Biochemist: The target is a bacterial MIP18 family-like domain-containing protein: MPTKKQVETLLKTIPDPELGISVVDLGLIYGVTVAPKTGMVTILMTLTTIGCPLFHLIADPIKEAVGGLPGVKKVDVDLTFEPPWSVELMSREARIQLGFD

The starting binder is an antibody Fv: VH: QVQLVQSGAEVKKPGSSVKVSCKASGGTAEIVLYHWVRQAPGQGLEWIGRIIPEDGIINYNQKFKGRATITADKSTSTAYMELSSLRSEDTAVYYCARELILAGLQRIYWGQGTLVTVSS VL: QIQLTQSPSSLSASVGDRVTITCSASSSIYEVYWYQQKPGKAPKAWIYYTSRLASGVPSRFSGSGSGTDYTLTISSLQPEDFATYYCQQNYGYLWTFGGGTKVEIK

Backbone model:
Amino acid sequence: MPTKKQVETLLKTIPDPELGISVVDLGLIYGVTVAPKTGMVTILMTLTTIGCPLFHLIADPIKEAVGGLPGVKKVDVDLTFEPPWSVELMSREARIQLGFD
Amino acid sequence: QVQLVQSGAEVKKPGSSVKVSCKASGGTAEIVLYHWVRQAPGQGLEWIGRIIPEDGIINYNQKFKGRATITADKSTSTAYMELSSLRSEDTAVYYCARELILAGLQRIYWGQGTLVTVSS
Amino acid sequence: QIQLTQSPSSLSASVGDRVTITCSASSSIYEVYWYQQKPGKAPKAWIYYTSRLASGVPSRFSGSGSGTDYTLTISSLQPEDFATYYCQQNYGYLWTFGGGTKVEIK
């Protein structure tokens, strides 16, 4: 089973399908839960806009990457807008690169 | 400036092993990955596997599982790939590719390649 | 495993020509990367994430595509552009390469 840190590292390698910037640097990841006894990994995430049709384009590569880690039996990627995404959730470097102040 | 310097060419007999090194210098990154890719004479590129040294995450192409061993030494910024039970069809140039991720953006740099010739 | 098919496998063109190379995936993917390789040299990253040019790549190069069909286009071929071009995808972690397209002087 992976550690929470190993999952978080892996998520930094997954780009957003429209921006090409990692989902972590965009501030889309709200939490990671690893359950070693069941082999379950749960990723709680958001999107930059409510109703964006791109969720599965982000979630599917996450499931593939995390599901490839030893001992993982199931990966859930859960969508929430509580709290709503805001630009302050982005890394400083990503804000500069995208032209936010 | 990012540089990747690989170990020198090798001539090996069938059934032996080879270990190729890739020493990296330069580049700023939050996450570093090393990939190994080979190219047989006149052929395309074939992915062998990767390592994320920070957390010890390793993935192999199923074709090479059991024969390839990828390792890294974070303190020297050096990745290694060992291929065992060599056959003539393993004759190829072996490349390391270093993936640097900073601010969510990736950059990929390639070493010069290492020719491994397997002949009886 | 996703297979990438490049077309054509080789082409001959003159300086100044518009060149288009295609990369077709066996099932829908999210992005491709392109590499340039000259004889006896290592590949160089050329286009990241379908359309983002690597540093130092001339603006005559462009990439586009979605789903299963992706292209690399050279708007006006230059002498230094004669090389083999490879597409690549990484669904999660597994790298898969196309077979390459060799661009030759006519």

Where do they meet?

Structural biologist: The Fv covers the target's helix around Thr9 and Thr13, the following loop through Ser22, and helical patches near Leu57 and Glu93. Numbering is sequential along each chain, without an antibody scheme. All structures and outcomes here are computed rather than measured, so real binding may differ.

Biochemist: What does heavy-chain D55F do?

Structural biologist: The prediction is essentially unchanged. In CDR-H2, aspartate forms a salt bridge with target Lys5 and hydrogen bonds with Gln6 and Thr9. Phenylalanine gives up those bonds but extends the packing from Gln6 and Thr9 to Leu10 and Leu69. Nearby, heavy-chain Glu54 loses its bridge to target Lys5, while heavy-chain Glu30 gains one to Lys12. The trades seem to cancel, and the starting design remains the current lead.

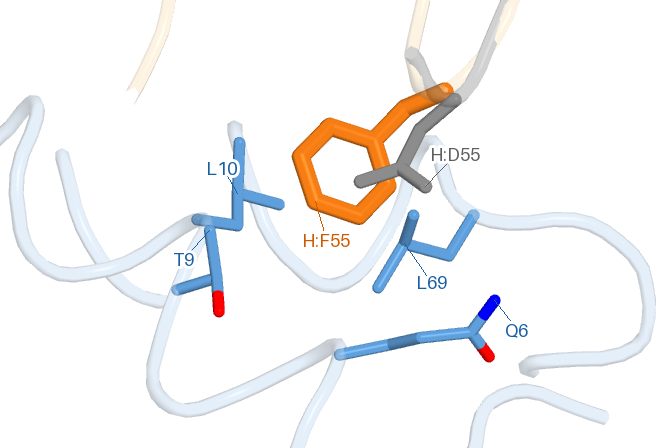
Heavy-chain D55F beside target Gln6, Thr9, Leu10 and Leu69, with the old side chain gray, the new orange and target residues blue. Each close-up shows one of several predicted models, with close polar atoms joined by dashes; the description keeps to bonds found in a majority of the models.

Biochemist: And heavy-chain D55F with light-chain E31I?

Structural biologist: That is a predicted gain, and both swaps enter the current lead. Phenylalanine behaves as before. In CDR-L1, glutamate only grazes target Pro15, whereas isoleucine rests against Pro15 and Pro17. Since D55F alone is neutral, E31I appears to make the difference, probably because proline rings suit a nonpolar neighbour.

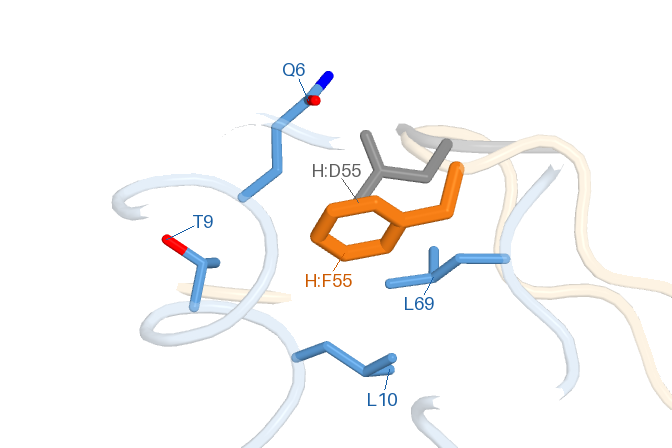
Heavy-chain D55F with target Gln6, Thr9, Leu10 and Leu69.

Biochemist: How does heavy-chain I101L fare?

Structural biologist: It gives a predicted loss. Both isomers lie against target Thr13 from CDR-H3, so the contacts don't explain it. Isoleucine's branching near the backbone may fit this loop better.

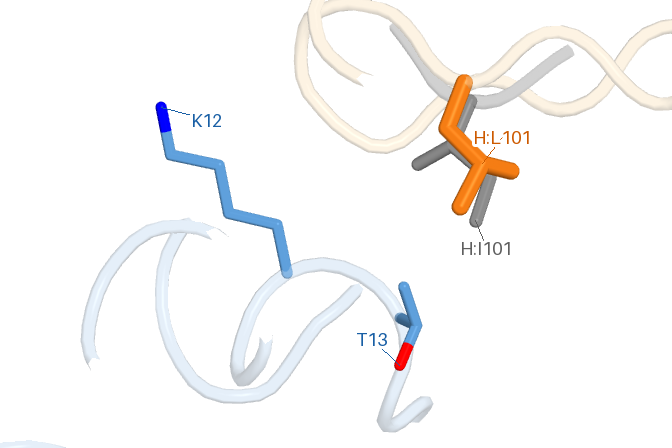
Heavy-chain I101L beside target Lys12 and Thr13.

Biochemist: What about light-chain Y91R?

Structural biologist: A predicted loss. In the current lead, this CDR-L3 tyrosine covers target Leu57 and Pro61. Arginine instead forms a salt bridge with Glu64, which apparently cannot repay the lost nonpolar packing.

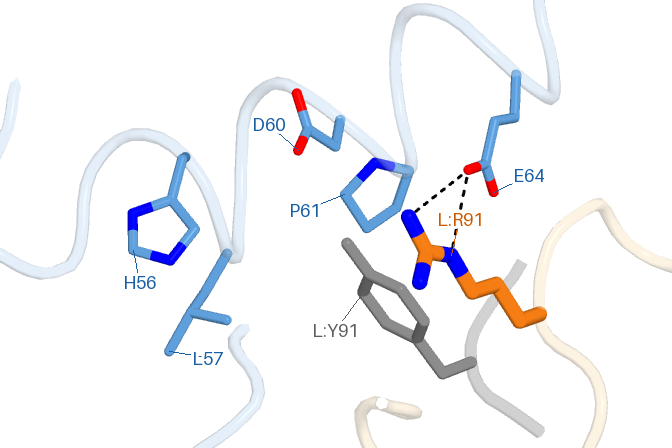
Light-chain Y91R near target Leu57, Pro61 and Glu64.

Biochemist: What happens with heavy-chain F55R/A103S?

Structural biologist: The predicted loss is large, and the variant cannot be placed reliably on the target. Phenylalanine's patch includes target Leu10 and Leu69, while alanine in CDR-H3 touches Glu93. Both replacements are more polar, and either could be responsible.

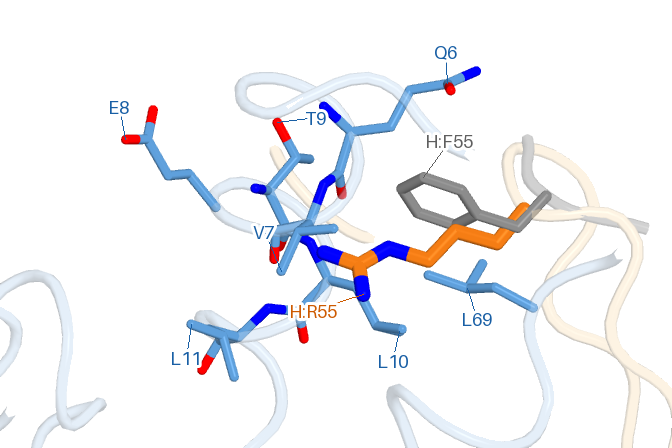
Heavy-chain F55R overlaid on the earlier pose, near target Gln6, Thr9, Leu10 and Leu69.

Biochemist: And heavy-chain I31R?

Structural biologist: This swap brings a large predicted loss. The CDR-H1 isoleucine sits against target Thr13, where a long, charged side chain may not fit. The new pose is too uncertain to show what arginine does.

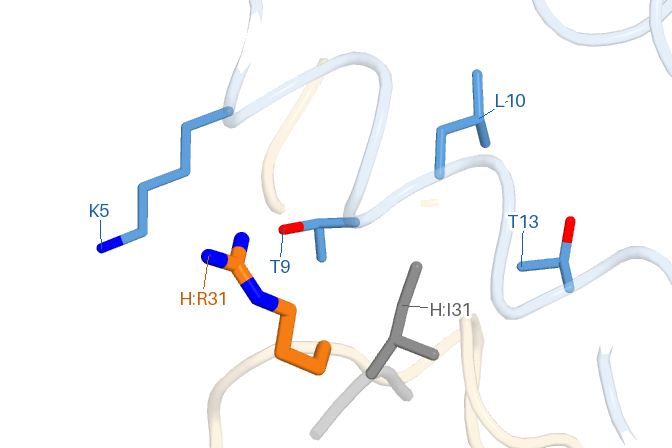
Heavy-chain I31R overlaid on the earlier pose, near target Thr9, Leu10 and Thr13.

Biochemist: How about heavy-chain A103V with light-chain Y91T?

Structural biologist: Together they cause a large predicted loss, with no dependable pose. Valine adds bulk where alanine meets target Glu93, and threonine removes the ring covering Leu57 and Pro61. Their effects cannot be separated.

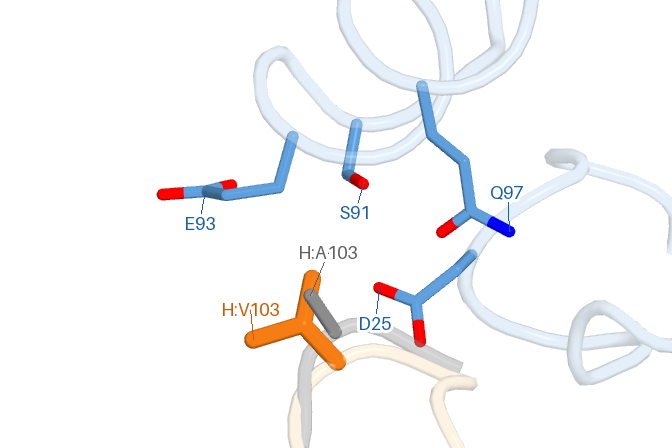
Heavy-chain A103V near target Asp25, Glu93 and Gln97.

Biochemist: What does heavy-chain G104N do?

Structural biologist: It produces a large predicted loss. This CDR-H3 glycine uses its backbone to hydrogen-bond with target Asp25 and the backbone of Ser22. Such a close approach may leave little room for a side chain, though the variant's placement is unresolved.

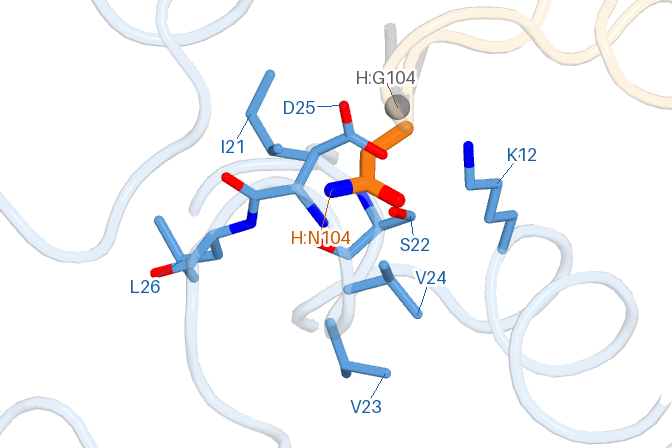
Heavy-chain G104N overlaid on the earlier pose, near target Ile21, Ser22 and Asp25.

Biochemist: And heavy-chain F55Q/I101Q?

Structural biologist: A large predicted loss, without a trustworthy pose. Polar amides replace the phenylalanine on target Leu10 and Leu69 and the isoleucine on Thr13. Weaker hydrophobic packing at either site is a plausible cause.

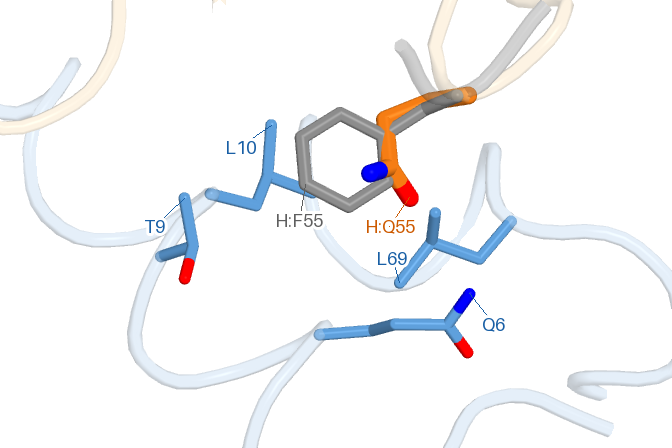
Heavy-chain F55Q overlaid on the earlier pose, near target Gln6, Thr9, Leu10 and Leu69.

Biochemist: What comes of heavy-chain F55H with light-chain G92R?

Structural biologist: The pair shows a large predicted loss, and its position is uncertain. Histidine offers the target's leucines a smaller, more polar ring. Arginine adds bulk where the CDR-L3 glycine only brushes target Glu64. Neither swap can be blamed alone.

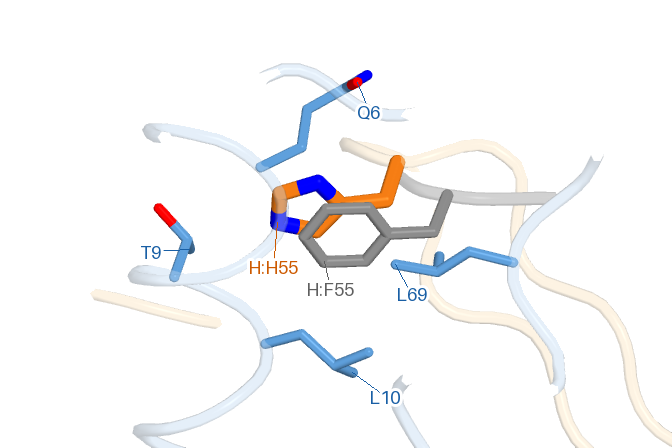
Heavy-chain F55H with target Gln6, Thr9, Leu10 and Leu69.

Biochemist: And heavy-chain R107N with light-chain Y30D?

Structural biologist: Here too the predicted loss is large. Neither residue at heavy-chain 107 holds a steady target contact. The light-chain aspartate keeps tyrosine's contact with target Pro17 and adds Leu57, putting charge against nonpolar surface. Elsewhere, heavy-chain Leu105 leaves target Ile21, and light-chain Tyr49 loses its hydrogen bond to target Gly20. Any of this might contribute.

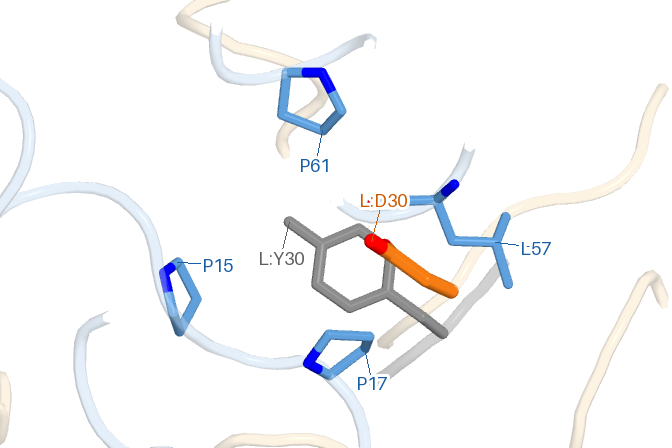
Light-chain Y30D near target Pro15, Pro17, Leu57 and Pro61.

Biochemist: How does heavy-chain G104H fare?

Structural biologist: It suffers a large predicted loss, with no clear placement. The ring probably obstructs the approach that lets glycine bond with target Ser22 and Asp25.

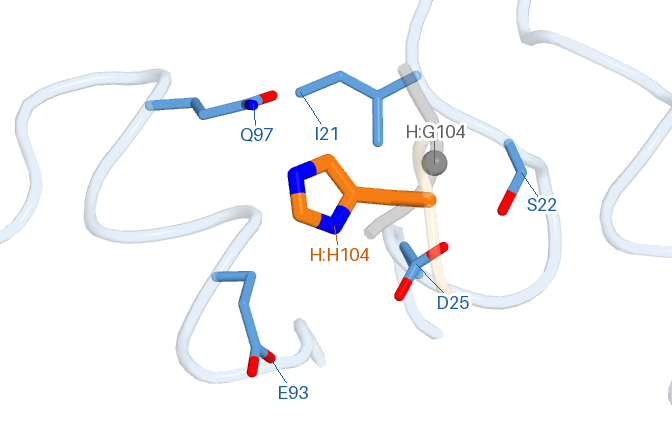
Heavy-chain G104H near target Ile21, Ser22 and Asp25.

Biochemist: What about heavy-chain E54N?

Structural biologist: That is a large predicted loss. In the current lead this CDR-H2 glutamate only skims target Thr9, and asparagine makes no lasting contact. So small a contact change doesn't account for the result.

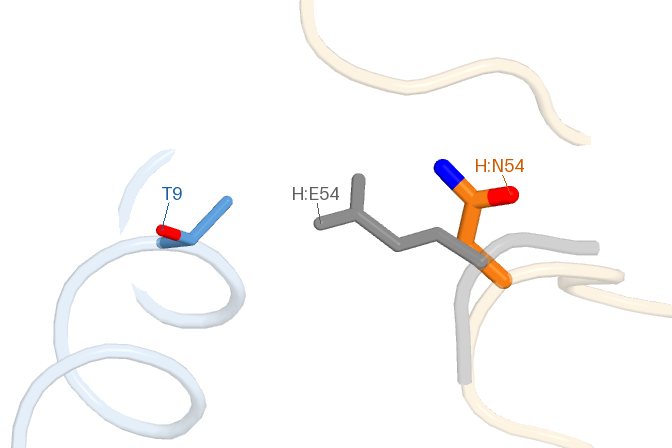
Heavy-chain E54N beside target Thr9.

Biochemist: And heavy-chain G104A?

Structural biologist: Even one methyl group brings a large predicted loss. Alanine touches target Asp25 and keeps that hydrogen bond, but the backbone bond to Ser22 disappears, as does heavy-chain Leu105's packing against target Ile21. This suggests the methyl disturbs how the two loops meet.

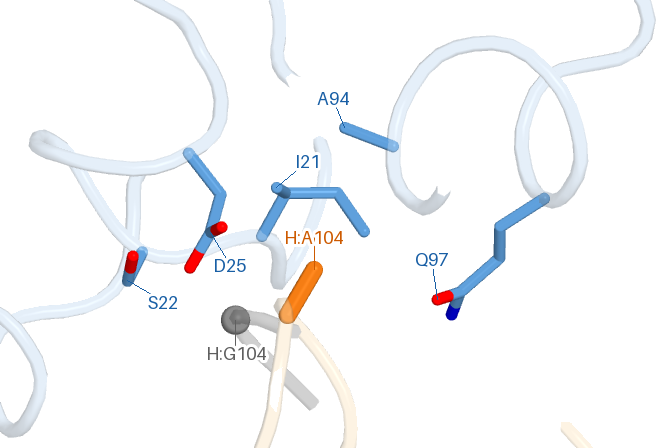
Heavy-chain G104A near target Ile21, Ser22 and Asp25.

Biochemist: What does heavy-chain E30D do?

Structural biologist: It yields a predicted gain and joins the current lead. The shorter CDR-H1 acid keeps the packing and salt bridge with target Lys12, and stays near the like-charged Asp25. Light-chain Tyr30 picks up target Glu18, but the local contacts offer no clear explanation.

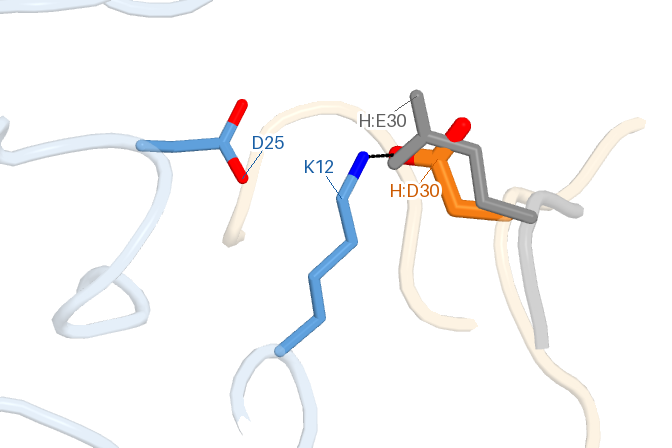
Heavy-chain E30D with target Lys12 and Asp25.

Biochemist: How about heavy-chain P53N?

Structural biologist: The result is a predicted loss. Neither residue steadily touches the target, yet the pose shifts. Heavy-chain Asp30 loses its bridge to target Lys12, while heavy-chain Ile31 and Ile57 find new packing. Proline may help by holding CDR-H2 in shape.

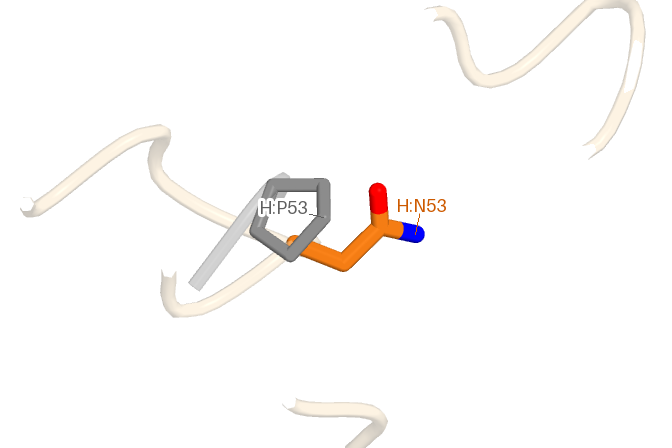
Heavy-chain P53N, with no target residue close enough to draw.

Biochemist: And heavy-chain F55V/G104M?

Structural biologist: A predicted loss. Valine contacts target Gln6 and Thr9 but misses both leucines. Methionine trades glycine's hydrogen bonds for packing against target Ile21, Asp25, Glu93, Ala94 and Gln97. The pose shifts, and heavy-chain Asp30's salt bridge breaks. A side chain can evidently be accommodated at heavy-chain 104, perhaps only by rearranging the interface, though each swap's share is unknown.

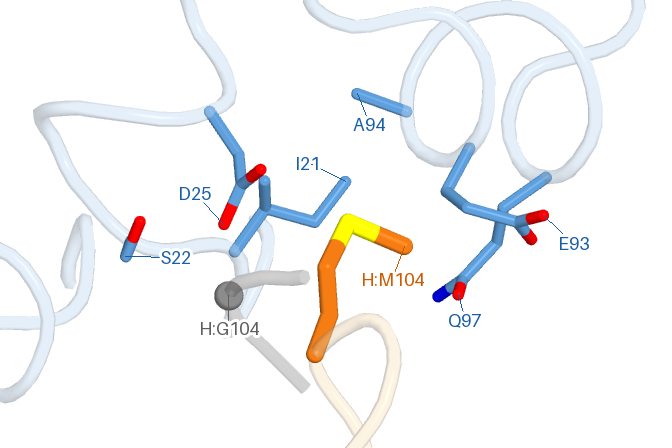
Heavy-chain G104M among target Ile21, Ser22, Asp25, Glu93, Ala94 and Gln97.

Biochemist: What happens with light-chain N90S?

Structural biologist: It gives a predicted gain and is kept. Neither asparagine nor serine at this CDR-L3 position makes a stable target contact, so any explanation, such as a better loop shape, is conjecture.

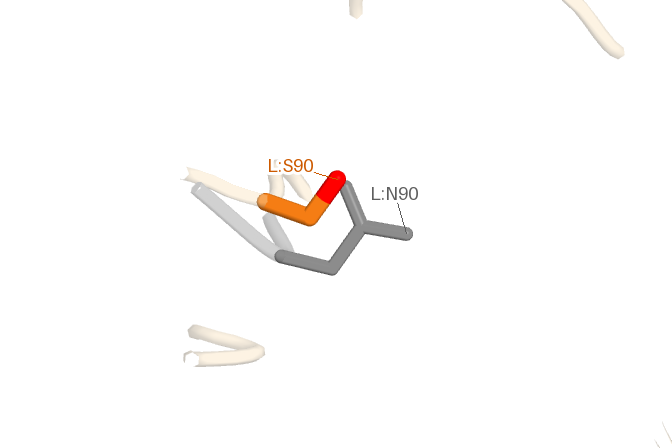
Light-chain N90S, with no target residue close enough to draw.

Biochemist: Which design comes out best overall?

Structural biologist: The one carrying heavy-chain E30D/D55F and light-chain E31I/N90S. It shows a large predicted gain over the start, with a confidently modelled interface. Its sequence is: VH: QVQLVQSGAEVKKPGSSVKVSCKASGGTADIVLYHWVRQAPGQGLEWIGRIIPEFGIINYNQKFKGRATITADKSTSTAYMELSSLRSEDTAVYYCARELILAGLQRIYWGQGTLVTVSS VL: QIQLTQSPSSLSASVGDRVTITCSASSSIYIVYWYQQKPGKAPKAWIYYTSRLASGVPSRFSGSGSGTDYTLTISSLQPEDFATYYCQQSYGYLWTFGGGTKVEIK

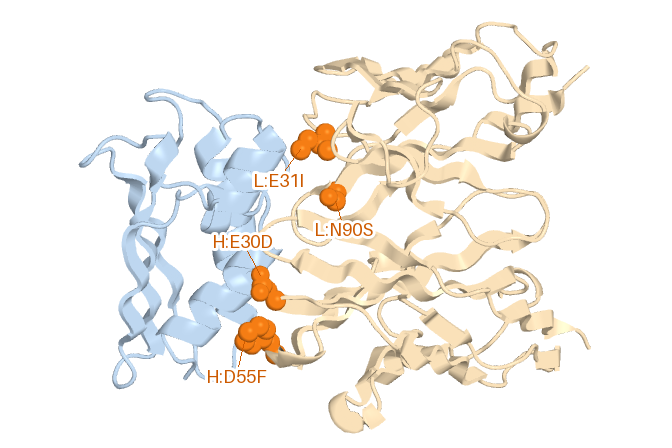
The final complex, with the target pale blue, the binder pale orange and side chains that differ from the start as orange spheres.

Biochemist: So what does this target want from a binder?

Structural biologist: The predictions favor nonpolar packing around a few polar anchors. On the heavy chain, that means Phe55 and Ile57 against target Leu10 and Leu69, and Ile31, Leu33 and Ile101 around target Thr13. Heavy-chain Asp30 supplies a short acid for target Lys12. Heavy-chain Gly104 bonds through its backbone to target Ser22 and Asp25, flanked by a small alanine on Glu93 and a leucine on Ile21.

On the light chain, they favor nonpolar Ile31 against target Pro17, and aromatic Tyr30 and Tyr91 across the target's Pro17, Leu57 and Pro61 surface. Heavy-chain Pro53 and Glu54 and light-chain Ser90 are also preferred, despite little direct contact.

They argue against side chains at heavy-chain 104, and against arginine in place of heavy-chain Ile31 or light-chain Tyr91. Polar replacements for heavy-chain Phe55 look risky too, but those losses all involve a second swap, and the original aspartate does about as well in the starting design.